Designing a minibinder against a DUF4262 domain-containing protein

The target, a DUF4262 domain-containing protein from Betaproteobacteria: MSISPEQRHENDERVKRDIEKFGCHVVGVFGKTSDEPDFAYSIGIQQTTGSPEAIVVGLSVKLGHVLIMKYLDQVQSGKIFSRGSPYHGFLEGCSVYFEPVEKEALAEYTFGCERYYRNRPFNIVQIVYPTPSGVWPWEETASAQFVRLQPMLGRLRPDRP

The starting minibinder, 63 residues long: MRSADDEDERGRPVLVLSPELYYANGYDAGNYANMTDDELARLESSPEAYARYRRYRAERERR

This is the structural model for those sequences.
């Protein structure tokens, strides 16, 4: 169902205000069925910091929002997150990875970035989390359910030969 | 072409997640960590978008 032109304008202005004031705008997206994951992503982090936008897939949109804001705070202070390395401080009790998202996935997930950036190219990193037992979605032992919950939007197994 | 305002291009419901609310409540205070997805949706969405979200959640739960 489309929204009115007035509501669309209001939403666009809110995106601009958030980016100007905070350095980003955050969108939560709900899966259409119980088989599709929820996800959250940023708009504007690249414009204000030079670092990629971020997406979190499979966690609640509330928790994804927290991870994205933690990422923003870190990159605003100059932190660089390298692919293939684990980082702590985002989720209690585990590390996360920051993995580049491939162009084809951008077109399927981050429509708000496409609307905001238009003809300007942008990059996104996926914040990747493990199961409570420490299994990553790219591991051979990852269950089909976990892989479906957190599809890798870029290359698999970024840190192993 | 639709944006991420109310539904995305694939018809998935969208919710704006306010940086303002995150910072105003202190991100370490646990306010965000203790809010449900429904509470966040109520606070951050237009009344029309919230109603669409509630219908979508109800349909999803029936599956």
């Amino acid at each position: 169902m489309s929204i009115s032109p007035e509501q669309r304008h209001e939403n666009d202005e809110r995106v601009k205000r958030d980016i100007e004031k905070f350095g980003c705008h955050v969108v939560g997206v709900f899966g259409k069925t119980s088989d599709e994951p929820d996800f959250a992503y940023s708009i504007g982090i690249q414009q204000t910091t030079g670092s990629p936008e971020a997406i979190v897939v499979g966690l609640s949109v509330k928790l994804g929002h927290v991870l994205i804001m933690k990422y923003l705070d870190q990159v605003q202070s100059g932190k660089i997150f390298s692919r293939g390395s684990p980082y702590h401080g985002f989720l209690e009790g585990c590390s996360v990875y920051f993995e580049p998202v491939e162009k084809e996935a951008l077109a399927e997930y981050t429509f708000g970035c496409e609307r905001y950036y238009r003809n300007r190219p942008f990059n996104i990193v996926q914040i990747v989390y493990p199961t409570p037992s420490g299994v990553w979605p790219w591991e051979e032992t990852a269950s089909a359910q976990f892989v479906r919950l957190q599809p890798m939007l870029g290359r698999l197994r970024p840190d192993r030969p | 072409m639709r944006s991420a305002d109310d539904e995305d291009e694939r018809g998935r419901p969208v919710l704006v997640l306010s940086p303002e609310l995150y910072y105003a409540n202190g991100y370490d205070a646990g306010n965000y960590a203790n809010m449900t997805d429904d509470e966040l949706a109520r606070l951050e969405s237009s009344p029309e978008a919230y109603a669409r979200y509630r219908r979508y959640r109800a349909e999803r739960e029936r599956r």

The site on the target centres on a strand running from H25 to V29 and the loop that follows it, including F30, G31 and K32. Nearby helices present polar side chains, such as N11, R14, D18 and D73, alongside hydrophobic ones, such as F22, V66, M69 and F111. All structures and binding changes described here are computed predictions, with no laboratory measurement behind them. Each mutant is compared with the baseline, the best design so far.

What does V16Q do in the binder's strand? The valine has no contacts to assign, because the starting design cannot be placed reliably on the target. The substitution is predicted to be beneficial, and this mutant becomes the baseline. Q16 rests against target N11 and R14 and hydrogen-bonds to H25. An amide probably suits these polar surroundings because it offers hydrogen bonds that a valine side chain cannot.

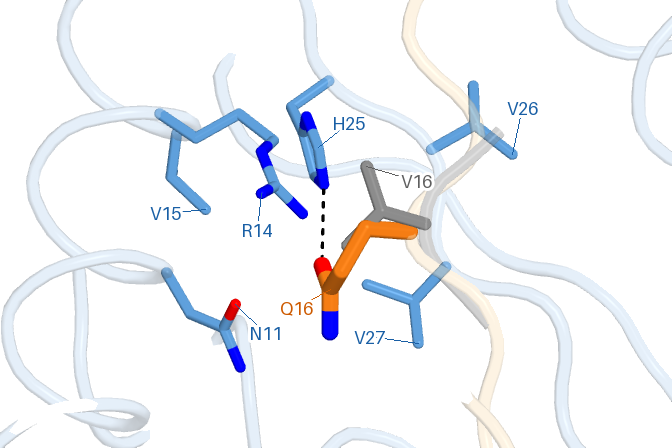
V16Q is shown with the old side chain in gray, the new one in orange and target residues, including N11, R14 and H25, in blue. Only one of the repeated predictions is pictured each time, with dashes for its possible hydrogen bonds; the text counts only contacts that most of the models share.

How does P13L fare, at a binder loop position that touches target F30 and shares a backbone hydrogen bond with it? It is predicted to be neutral, so the baseline stays. Leucine makes the same contacts, which suggests that they do not depend on the proline ring.

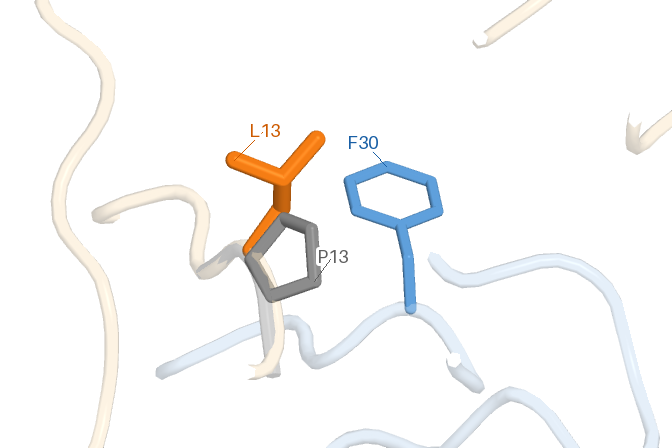
P13L is shown beside target F30.

What happens when E7D, R12L, S18T and Y27E are combined in the binder's loops? R12 lies against target V29, K32 and F39 and hydrogen-bonds to the E108 backbone. Binder S18 hydrogen-bonds to target D18 and, through its backbone, to H65, while binder E7 and Y27 only graze target M1 and V66, respectively. The mutant ranks far lower and is dropped. It has no dependable placement on the target. Losing the arginine's reach and hydrogen bonding may contribute, but the substitutions cannot be judged separately.

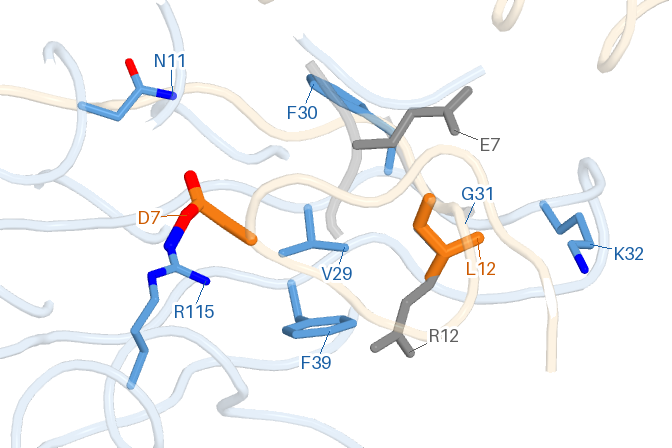
R12L and E7D are shown with target residues including N11, V29, K32 and F39.

What about R10G, P13L, Y23R and D28G together? Binder R10 forms a salt bridge with target E108, touches F111 and makes a backbone hydrogen bond to K32. Binder P13 meets target F30, Y23 in the binder's first helix leans on target F22 and M69, and binder D28 has no lasting contact. The modelled interaction gets stronger, and all four substitutions enter the baseline.

Binder R23 now forms a salt bridge with target D73, G10 retains only the backbone bond, L13 behaves like the proline, and binder G28 remains without a steady partner. The binder also shifts: its E9, Q16 and A33 gain hydrogen bonds to target Y41, R14 and K62, respectively, while its D8 and L17 give up some contacts. The new charge pair and the flexibility of glycine are both plausible contributors, but neither is tested alone.

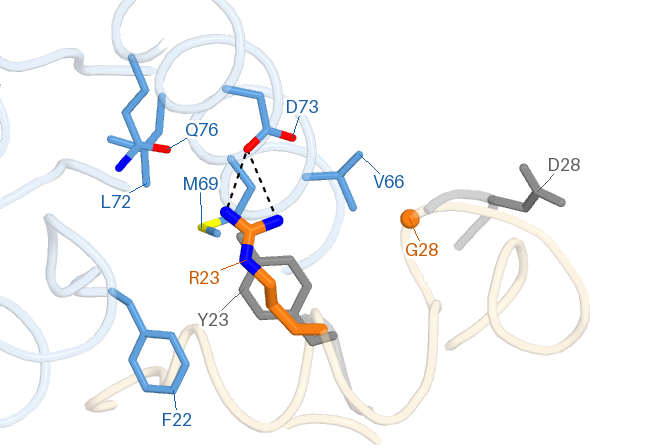
Y23R and D28G are shown with target residues including F22, M69 and D73.

How do E7D, E9R, E44G and Y56I act as a group? Binder E7 touches target I3 and pairs with R8, and binder E9 contacts target Y41 and F111. E44, in the binder's second helix, forms a salt bridge with target R14. Y56, in the third, lies on target F30 and hydrogen-bonds to the backbone of F30 and G31. This mutant is expected to be a much weaker binder and is set aside. Both salt bridges disappear, along with the hydrogen bonds from positions 9 and 56. Binder R9 still touches target F111, and I56 meets target K32 and T33. The combined loss of polar contacts is a likely cause.

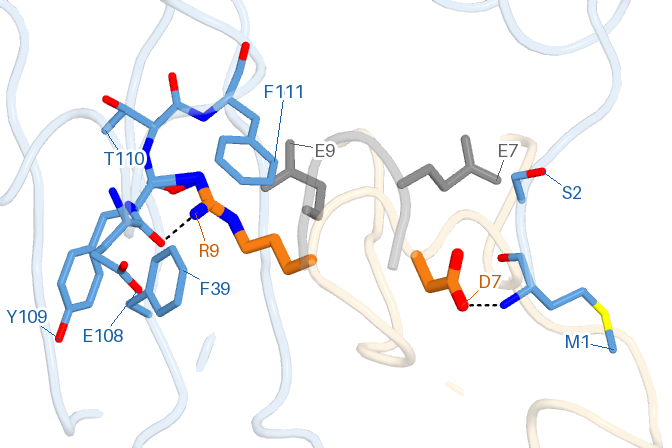
E9R and E7D are shown with target residues including M1, E108 and F111.

What follows from L15M, where the binder's strand pairs with the backbone of target G28 and the leucine touches target F30? The mutant underperforms in silico, so leucine stays. Methionine preserves both contacts, although binder Q16 loses its packing against target N11. The branched, less flexible leucine may hold this stretch in place better.

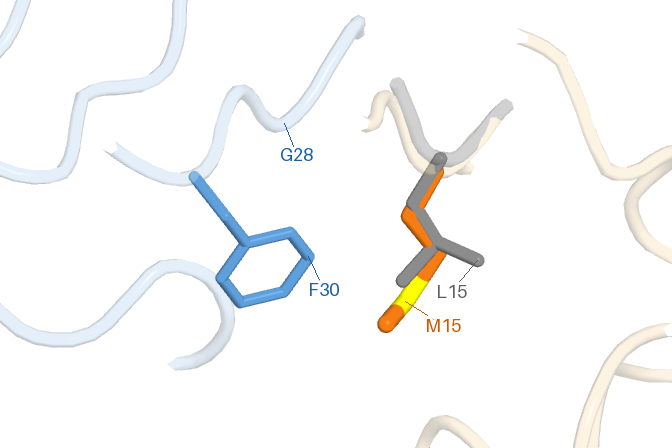
L15M is shown with target G28 and F30.

Does A4G matter, at a binder loop position with no steady target partner? The modelled interaction is essentially unchanged, and the baseline stands. Glycine finds no partner either, consistent with a methyl group that adds little to the interface.

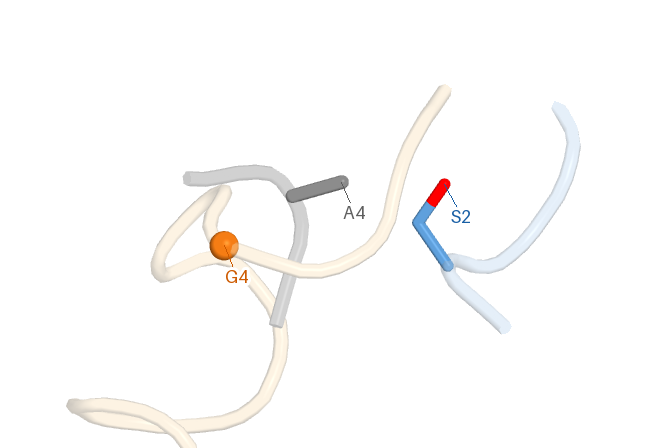
A4G is shown near target S2.

What comes of combining M1W, G28I, A33Y and Y56Q? Binder M1 and G28 have no stable contacts, the binder's A33 backbone bonds to target K62, and Y56 engages target F30 and G31. The set is predicted to be strongly deleterious and is not kept. No reliable complex emerges. Removing the tyrosine could be responsible, but so could the added bulk at the other positions.

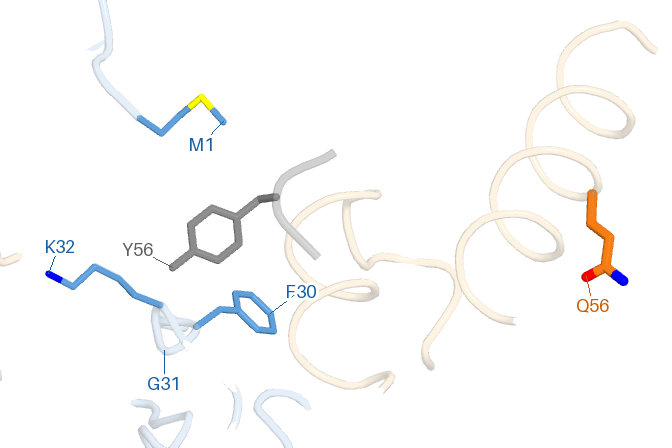
Y56Q is shown with target M1, F30, G31 and K32, with the mutant laid onto the earlier design's pose.

How does the binder's strand respond to V14I, where valine just brushes target V27, G28 and V29? The mutant ranks about level with the baseline, which is retained. Isoleucine sits more fully against target V27 and V29, and binder L40 reaches target V61, but binder A33 loses its bond to target K62. These gains and losses may offset each other.

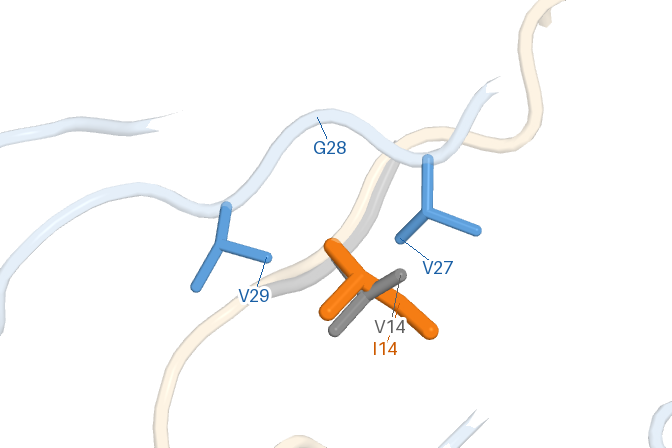
V14I is shown with target V27, G28 and V29.

What does Y56S do alone, replacing the binder tyrosine that lies on target F30 and bonds to the F30 and G31 backbone? The modelled interaction gets much weaker, and tyrosine is retained. The mutant can no longer be positioned with confidence. Serine has a hydroxyl too, but it lacks the ring and is probably too short to reach the same backbone groups.

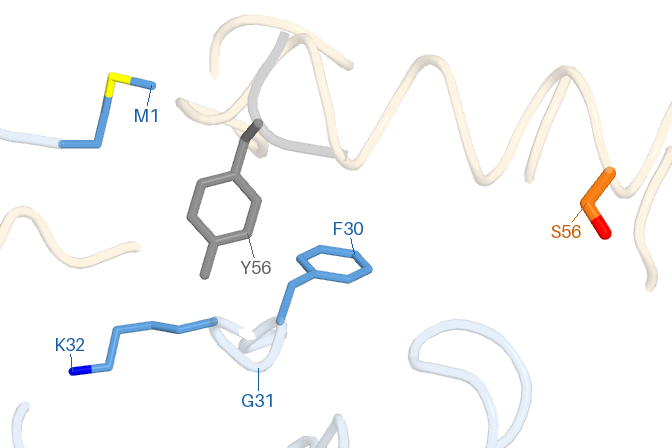
Y56S is shown with target M1, F30, G31 and K32, with the mutant overlaid on the earlier design's pose.

What is the effect of E9P, in a binder loop where glutamate hydrogen-bonds to target Y41 and touches F111? The mutant outperforms the baseline in silico and replaces it. Proline gives up the hydrogen bond but stays against F111. Binder E7 gains a hydrogen bond to target N11, and binder Y56 now also touches target K32. Proline may suit the aromatic neighbour while restricting the loop to a useful shape.

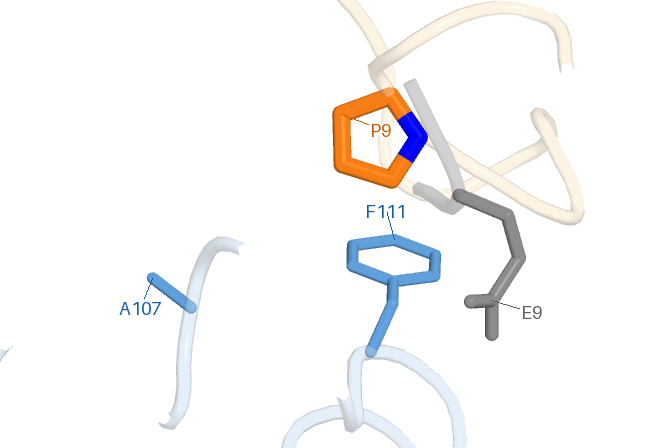
E9P is shown with target A107 and F111, with the old binder laid onto the new pose.

How does A29S turn out, at a binder loop position without a lasting target contact? It ranks higher and is carried forward. Serine makes no steady contact either, although binder Y32 now rests against target K62. The effect may be indirect, as the serine's own contacts do not explain it.

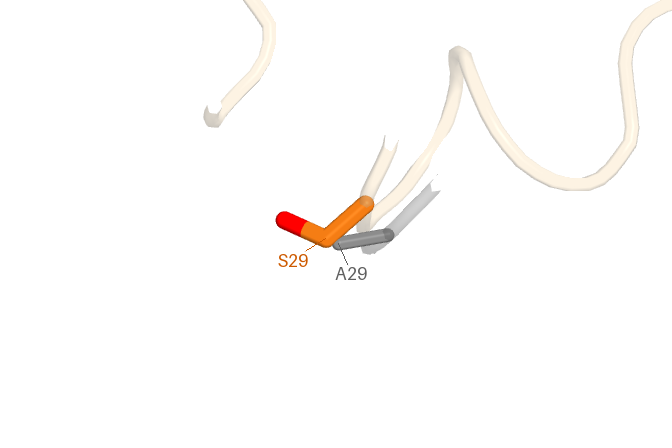
A29S is shown with no target residue close enough to be drawn.

What does L17F bring to the binder's strand? The leucine sits against target V26 and H65, and its backbone bonds to target H25 and V26. The substitution is predicted to be highly deleterious and is discarded. Phenylalanine keeps the V26 contacts and reaches target G28 and V61, but loses H25 and H65. Binder L15 and R57 also lose packing against target G28 and F30, respectively. The larger, rigid ring probably disturbs the fit along the paired strands.

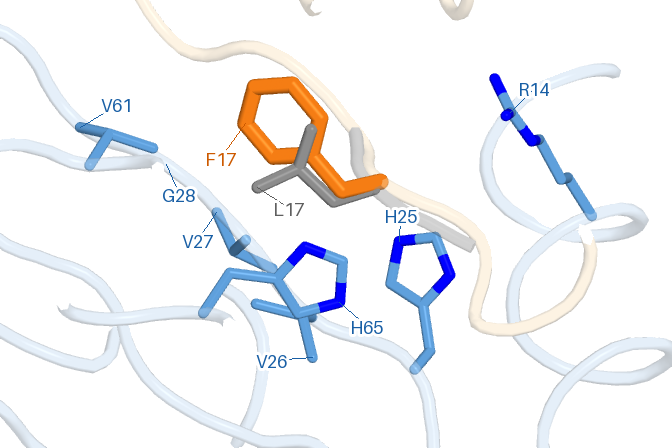
L17F is shown with target residues including H25, V26, G28, V61 and H65.

What happens with D6Y, where the binder's loop aspartate hydrogen-bonds to target S2? The mutant is expected to be a far weaker binder, so aspartate remains. Tyrosine settles against target I3 and N11, binder E7 loses its contacts with those same residues, and the binder shifts. Binder D8 and Q16 gain some packing, while L15 loses some. The ring appears to take over its neighbour's place, at a cost that the new contacts do not repay.

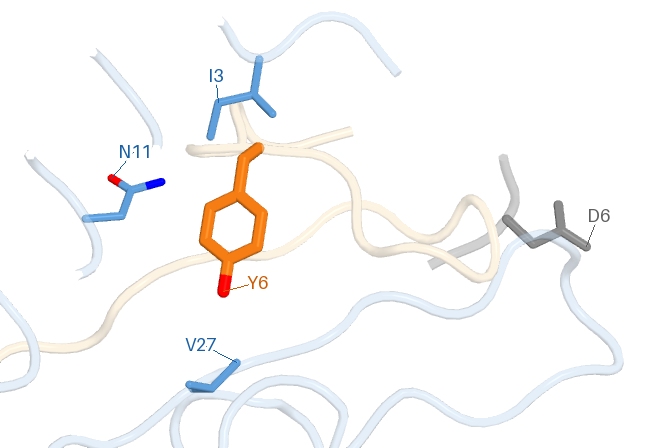
D6Y is shown with target I3, N11 and V27, with the old binder laid onto the new pose.

How does the binder fare with A4W, D8I, P9M and R60Q? Its A4 and D8 lightly touch target F111, with D8 also grazing target V29, and its P9 rests on F111. R60, in its third helix, bonds to the target G31 backbone, lies along K32 and T33, and forms a salt bridge with D38. The mutant underperforms by a wide margin in silico and is dropped. Its placement is too uncertain to assign contacts. Losing the arginine's charge or the proline's rigidity could matter, but their shares are unresolved.

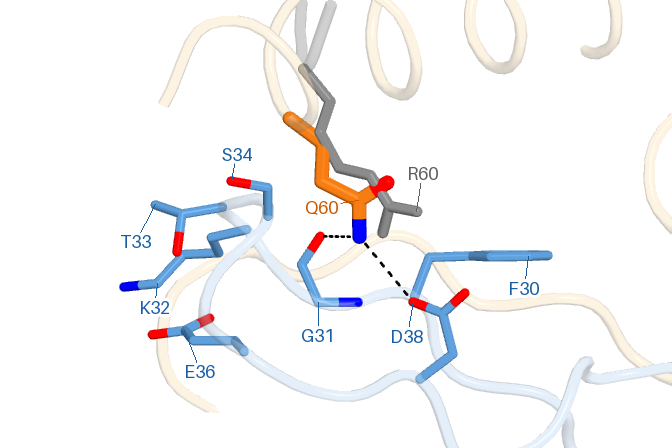
R60Q is shown with target residues including G31, K32, T33 and D38.

What does Y56I do by itself? In this baseline, the binder's tyrosine touches target M1, F30, G31 and K32 and hydrogen-bonds to the backbone from F30 to K32. The mutant ranks far lower, leaving the baseline in place. It yields no trustworthy bound arrangement. Together with Y56S, this suggests that neither hydrophobic bulk nor a hydroxyl alone can stand in for tyrosine.

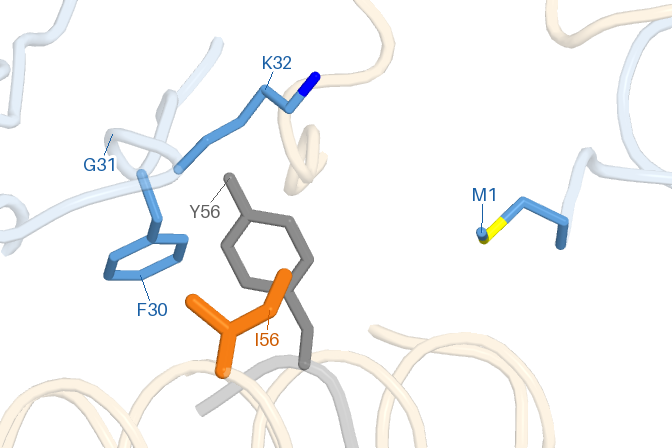
Y56I is shown with target M1, F30, G31 and K32.

The best design overall carries E9P, R10G, P13L, V16Q, Y23R, D28G and A29S. It ranks far higher than the start, and its interface is predicted with confidence.

Its sequence: MRSADDEDPGGRLVLQLSPELYRANGYGSGNYANMTDDELARLESSPEAYARYRRYRAERERR

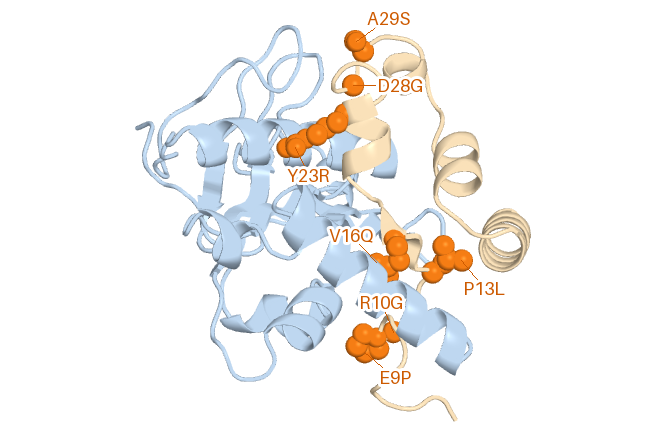
The final complex is shown with the target in pale blue, the binder in pale orange and the side chains that differ from the start as orange spheres.

The predictions favor a binder whose positions 13, 15 and 17 pair with the backbone of target F30, G28 and V26. Leucine is preferred over methionine at 15 and strongly over phenylalanine at 17, with glutamine at 16 facing target N11, R14 and H25. Position 13 accepts proline or leucine, and 14 accepts valine or isoleucine. Tyrosine is strongly favored at binder position 56, where it offers both a ring and a hydroxyl to the target loop from F30 to K32.

Around this core, the predictions favor proline at binder position 9 beside target F111, aspartate at 6 beside target S2, and serine at 29 for reasons that remain unclear. The modelled interface also places binder R12 against target V29, K32 and F39, and pairs binder R23, E44 and R60 with target D73, R14 and D38, respectively, although these positions are tested only in combinations. The changes to avoid are replacing Y56 and putting large rings at positions 6 or 17, where added contacts come at the expense of those that neighbouring residues already make.